# A nanobody against an Acinetobacter TusA-family sulfurtransferase

The target is a sulfurtransferase TusA-family protein from Acinetobacter, possibly one domain of a longer chain. Such proteins carry sulfur on a conserved cysteine.

Target sequence: MIHPHHIVDARQQPCPMPILMLKRALKSLAKGQIILVQSTDPHSQQDLTHFCQVQGLTIHHSEVQHDEFYYYIES

Starting nanobody: EVQLVESGGGLVQTGGSLRLSCTASGSILRFAFMGWYRQVPGTQYELVAGINSYGTLMYEDSVKGRFTISRDNAKNTLYLQMNSLKPEDTGMYYCAGFDLRTGKESWGQGTQVTVSS

Every structure and outcome below is a computed prediction; nothing was measured.

## The site and the starting interface

The target offered a proline-rich loop (Pro14, Cys15, Pro16) beside helices carrying greasy residues (Met17, Ile19, Leu20, Phe51), basic ones (Lys23, Arg24) and the acid Asp47, with His43 and His50 nearby.

In the starting model, the binder's Phe98 in CDR3 lay across Pro16, Ile19, Leu20, Lys23 and Phe51, while Phe33 in CDR1 covered Pro16, Met17 and Leu20. Glu105 formed salt bridges with Lys23 and Arg24. In CDR2, the Asn52 side chain hydrogen-bonded to the backbone of Cys15, Tyr54 sat on His43, and Thr56 and Met58 rested on Pro14. This design was the first baseline.

## CDR2 at Pro14 and His43, CDR3 over the helices

Trial 1 paired T56F with G103R. Thr56 had rested on the target's Pro14, and Gly103 had only grazed Lys23, Phe51 and Gln55. The pair ranked far lower in silico, so the baseline stayed. The model could not place the variant reliably; arginine's positive charge near Lys23 may have been unfavorable, though T56F could equally be responsible.

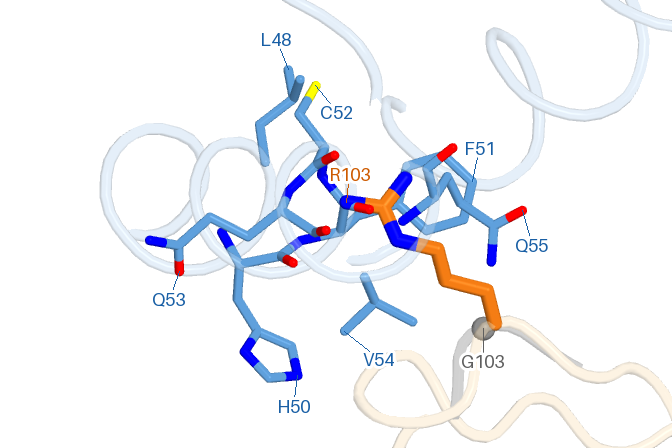
Close-up of G103R laid onto the earlier design's pose, with the old side chain gray, the new one orange and target residues including His50, Phe51 and Gln55 blue. Only one of the repeated predictions is pictured each time, with dashes for its possible hydrogen bonds; only those that persist from model to model count as bonds in the text.

Trial 2 combined Y54N and L100I. Tyr54 had covered His43, and Leu100 had packed against Asp47. Predicted binding was reduced severely, and the baseline was retained. No trustworthy contacts emerged. Asparagine is probably too short to cover His43 as tyrosine did, but the two substitutions were not separated.

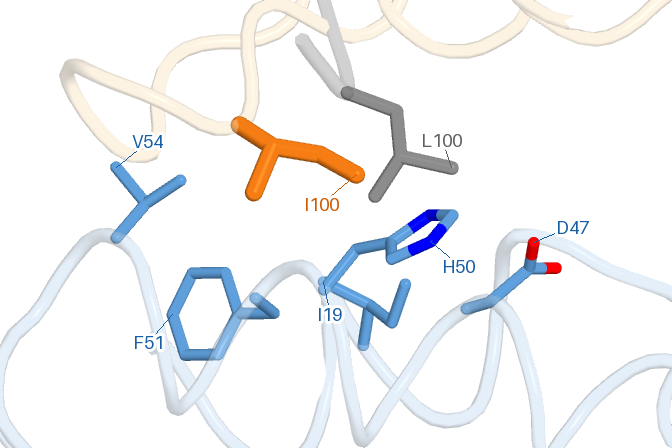
Close-up of L100I, with target residues including Asp47, His50 and Phe51.

Trial 3 made G103W alone, replacing a glycine that had hardly met the target. It was a poorer predicted binder than the baseline, which was kept. Trp103 did pack on Pro16, Ile19, Leu20 and Phe51, and its backbone hydrogen-bonded to Lys23. Phe98, however, lost Pro16, Ile19 and Phe51, which suggests that two large aromatics were competing for one surface.

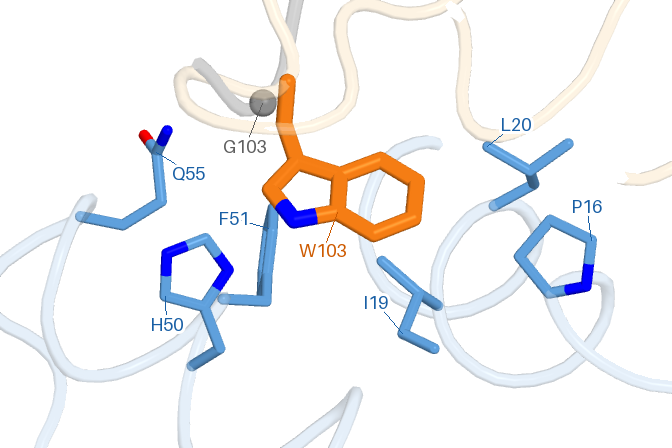
Close-up of G103W, with target residues including Pro16, Ile19, Leu20 and Phe51.

Trial 4 joined T56L to R101G. Thr56 had touched Pro14; Arg101 had hydrogen-bonded to His50 through its backbone, not its side chain. The double variant was expected to hurt binding badly and was not carried forward. Its placement was too uncertain to interpret. Glycine's flexibility may have made that backbone harder to hold, but T56L remains a possible cause too.

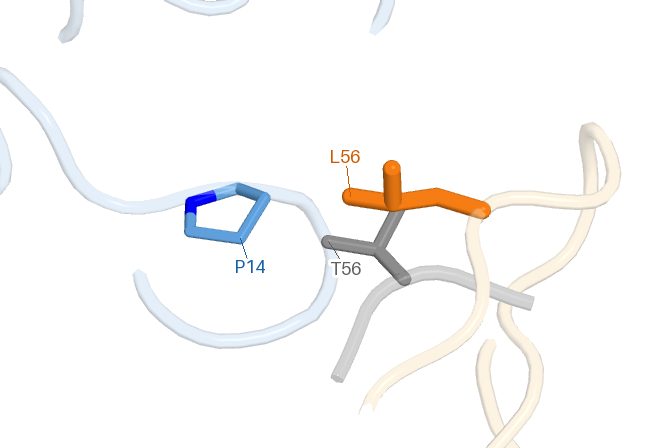
Close-up of T56L beside the target's Pro14.

## Phe98 and its surroundings

Trial 5 tested F98L, at the CDR3 residue spread over Pro16, Ile19, Leu20, Lys23 and Phe51. It underperformed the baseline by a wide margin in silico, and Phe98 stayed. The interface was not modelled with confidence. Leucine is smaller and lacks the aromatic ring, so it probably left much of that surface uncovered with only glycine at position 103.

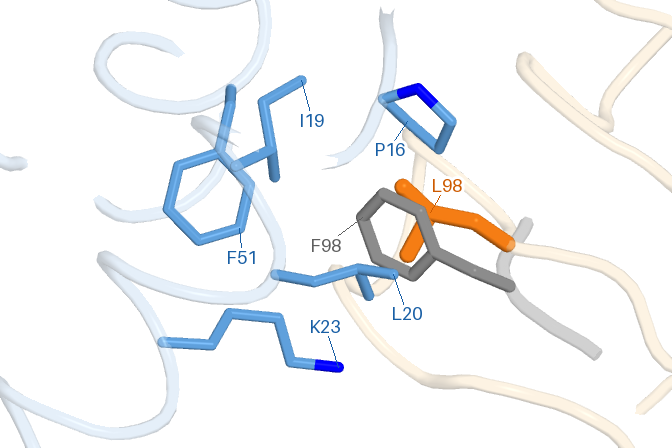
Close-up of F98L, with target residues Pro16, Ile19, Leu20, Lys23 and Phe51.

Trial 6 made Y54R, exchanging the aromatic ring on His43 for a long, positively charged chain. The variant ranked much lower, leaving the baseline in place. With no dependable pose to inspect, the contacts do not explain the result.

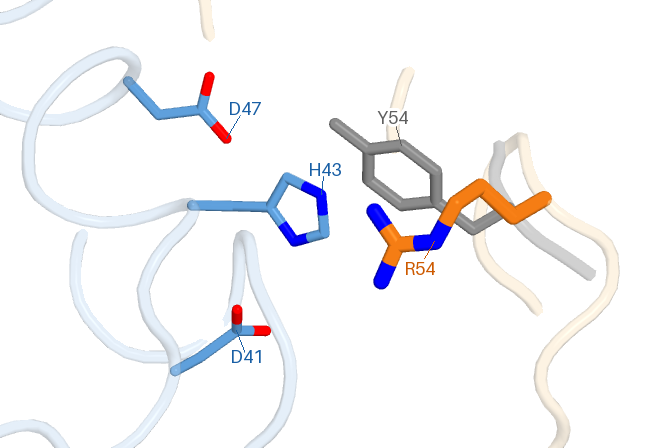
Close-up of Y54R laid onto the earlier design's pose, with target residues Asp41, His43 and Asp47.

Trial 7 coupled A32S in CDR1 with M58V in CDR2. Ala32 had just brushed Pro16, whereas Met58 had packed on Pro14 and Met17. Predicted binding fell steeply, and neither change was kept. The model gave no reliable contacts. Valine's shorter side chain may not span both target residues, though the part played by A32S is unknown.

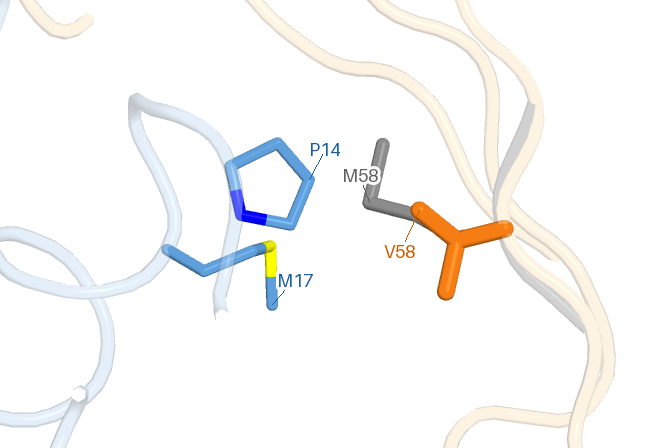
Close-up of M58V laid onto the earlier design's pose, with target residues Pro14 and Met17.

Trial 8 put F98L together with L100I, altering the broad contact of Phe98 and the packing of Leu100 on Asp47. It was a far poorer predicted binder, and the baseline survived. Again the pose was unreliable. F98L alone had also done very badly, so its loss of bulk is a likely contributor; the effect of L100I cannot be read from this pair.

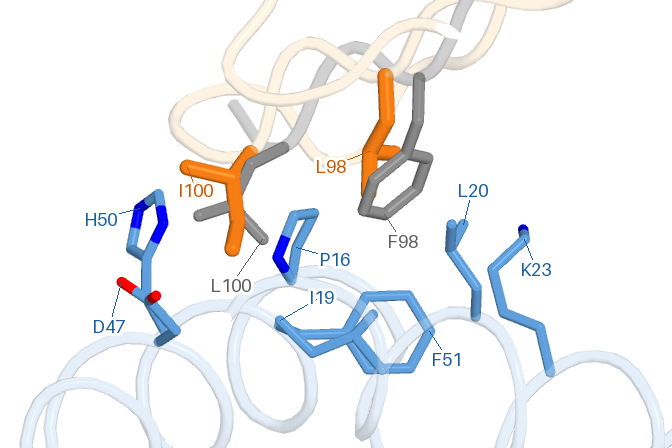
Close-up of F98L and L100I, with target residues including Leu20, Lys23, Asp47 and Phe51.

## Positions 33 and 103 together

Trial 9 combined F33L with G103W. Phe33 had packed on Pro16, Met17 and Leu20, while Gly103 had made only marginal contact. The pair outperformed the baseline in silico and replaced it. Trp103 now covered Pro16, Ile19, Leu20, Asp47 and Phe51, with a side-chain hydrogen bond to His50 and a backbone one to Lys23. Leu33 kept Pro16. Since G103W alone had ranked lower, the smaller leucine probably made room for tryptophan.

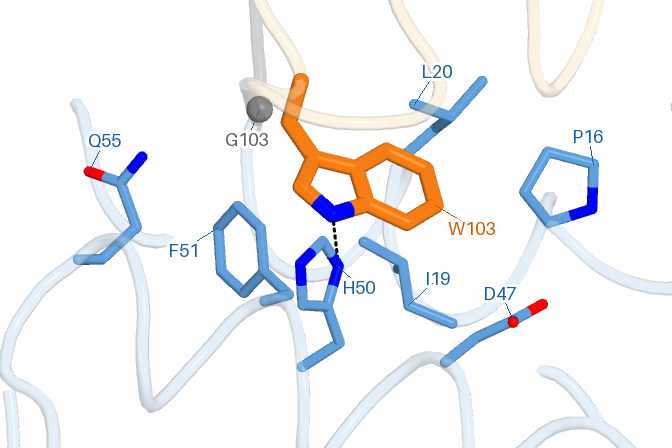
Close-up of G103W, with target residues including Pro16, Ile19, Asp47, His50 and Phe51.

Trial 10 applied L33F and W103V to this new baseline, changing the leucine on Pro16 and the tryptophan that spanned the helices. Predicted binding dropped sharply, so Leu33 and Trp103 remained. No pose could be trusted. Valine is much smaller and its side chain cannot hydrogen-bond to His50, a likely part of the loss, although L33F was changed as well.

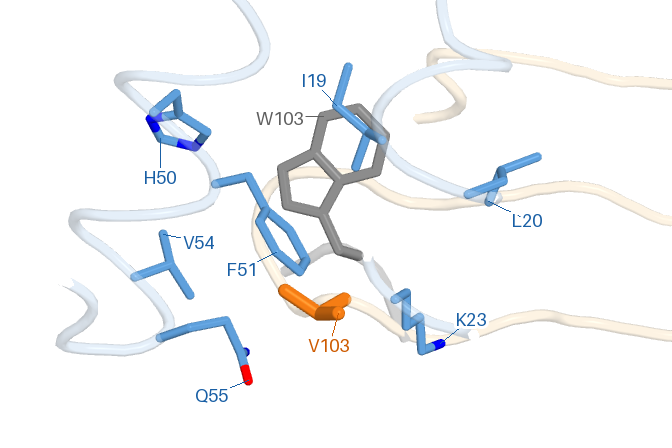
Close-up of W103V, with target residues including Ile19, Leu20, His50 and Phe51.

## His43, His50 and the space beside Trp103

Trial 11 paired Y54R with L100Q. Tyr54 still sat on His43, and Leu100 by now only skimmed His50. The double variant ranked higher and became the baseline. Arg54 kept the His43 contact and Gln100 the slight one to His50. Trp103 lost its backbone hydrogen bond to Lys23, but Glu105 gained packing on Lys23 and a salt bridge with Lys27. That added charge pairing may explain the gain; neither substitution can be credited alone.

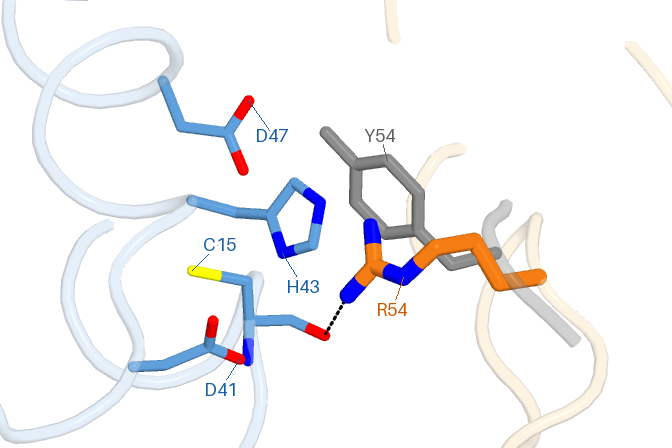
Close-up of Y54R, with target residues Cys15, Asp41, His43 and Asp47.

Trial 12 made F98L in this new setting, where Phe98 packed only on Leu20. Predicted binding was improved, and Leu98 was carried forward. It packed on Pro16 and Lys23, while Trp103 regained its backbone bond to Lys23 and reached Val54. Contacts from Tyr45 and Glu46 to Arg24 were lost. With Trp103 already covering the helices, a smaller neighbor probably fit better than a second large aromatic.

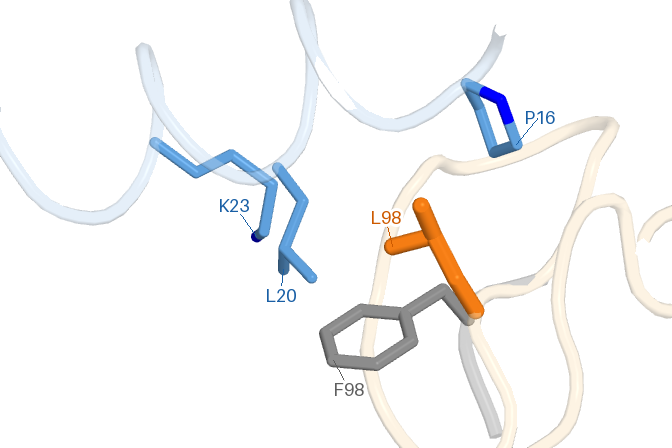
Close-up of F98L, with target residues Pro16, Leu20 and Lys23.

## Pro16, the basic pair and Asp41

Trial 13 introduced A32F and E105V. Ala32 had packed on Pro16, and Glu105 had packed on Lys23 and paired with both Lys23 and Arg24. The result was expected to bind far worse, and the baseline held. Its pose was not dependable. Neutral valine cannot form those salt bridges, a plausible cause, but A32F was not tested apart from it.

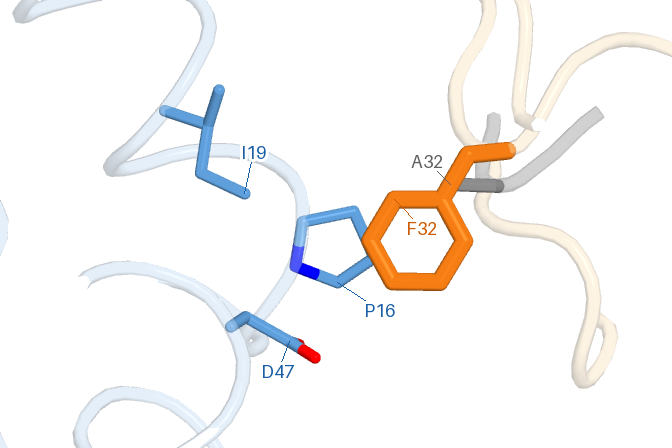
Close-up of A32F, with target residues Pro16, Ile19 and Asp47.

Trial 14 brought in L33F and R54Y. Leu33 had rested on Pro16; Arg54 had packed on His43 and formed a salt bridge with Asp41. The variant underperformed heavily in silico and was dropped. Phe33 gained Met17 and Leu20, and Tyr54 kept His43, but the salt bridge was gone. Losing that charge pair may have outweighed the extra packing, though the two effects remain entangled.

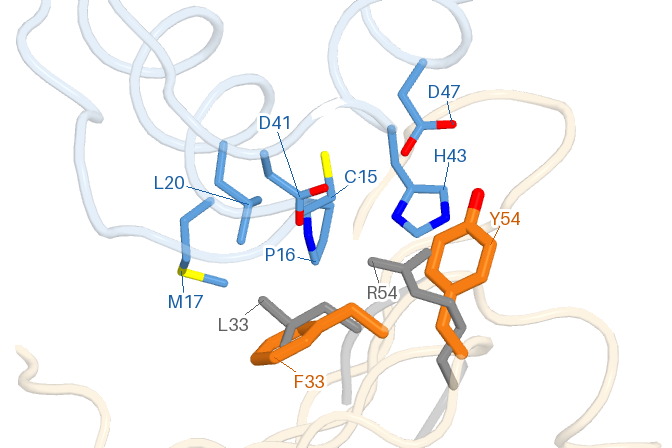
Close-up of L33F and R54Y, with target residues including Pro16, Met17, Leu20, Asp41 and His43.

Trial 15 trimmed Ala32, which packed on Pro16, with A32G. Predicted binding was essentially unchanged, and the baseline kept its alanine. Glycine barely reached Pro16, and Tyr37 lost its contact with Leu20. Alanine's small side chain probably contributed little.

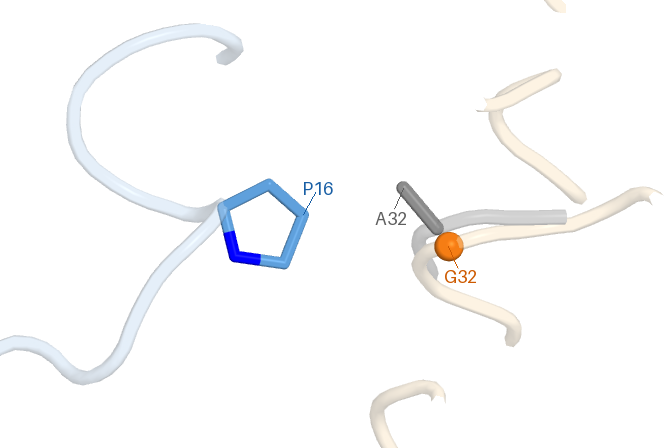
Close-up of A32G beside the target's Pro16.

## The Cys15 backbone

Trial 16 made N52L, at the asparagine whose side chain hydrogen-bonded to the backbone of Cys15. The variant ranked far lower, and Asn52 was retained. Leu52 packed on Pro14 instead, while Arg54 lost His43 and Thr56 lost Pro14. A greasy side chain cannot replace the hydrogen bond, which probably accounts for much of the drop.

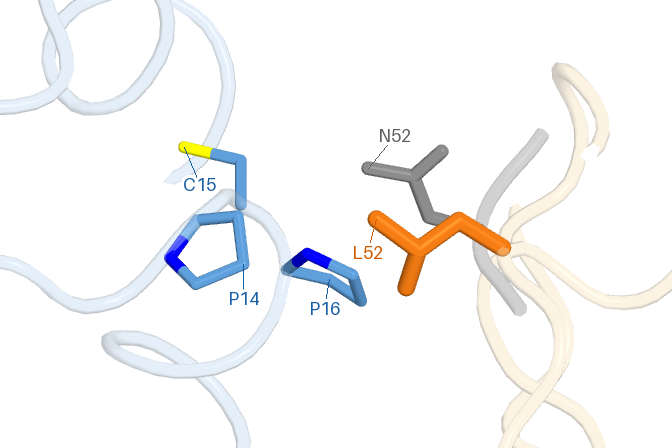
Close-up of N52L, with target residues Pro14, Cys15 and Pro16.

## The overall best design

The baseline set in trial 12 finished as the best design, with a far better predicted ranking than the start. It carried F33L, Y54R, F98L, L100Q and G103W.

Final nanobody: EVQLVESGGGLVQTGGSLRLSCTASGSILRFALMGWYRQVPGTQYELVAGINSRGTLMYEDSVKGRFTISRDNAKNTLYLQMNSLKPEDTGMYYCAGLDQRTWKESWGQGTQVTVSS

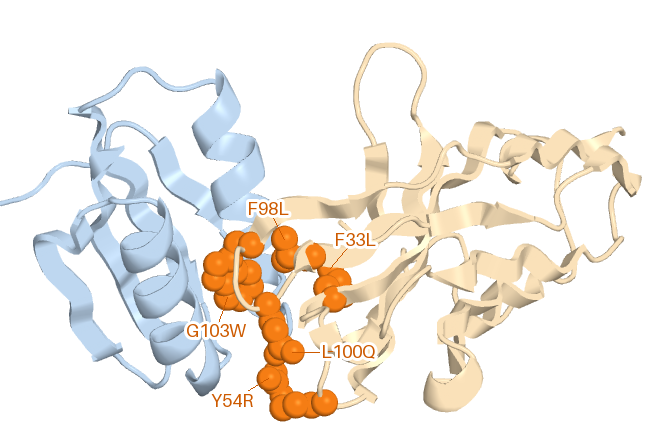
The whole final complex, with the target pale blue, the binder pale orange and the side chains that differ from the start shown as orange spheres.

## What this target wants from a binder

The predictions favor one large aromatic over the helices: Trp103, across Pro16, Ile19, Asp47, Phe51 and Val54, with a hydrogen bond to His50. Its neighbors should leave it space. Leu33 turned G103W from a loss into a gain, and Leu98 helped only once tryptophan was present; with Gly103, phenylalanine at 98 was preferred.

Around that core, polar contacts matter. Position 52 needs a side chain that can hydrogen-bond to the Cys15 backbone, as asparagine does. An acid at 105 suits Lys23 and Arg24, though its removal was tested only alongside A32F. Arginine at 54 can pair with Asp41, but it ranked poorly alone in the starting design and better later alongside L100Q, so its value depends on context.

Near the prolines, Thr56 and Met58 are the safer choices, since changes there fell only in pairs that failed. Position 32 tolerates alanine or glycine equally. The things to avoid are crowding several large aromatics around Trp103, shrinking that tryptophan, and trading the Asn52 hydrogen bond for grease.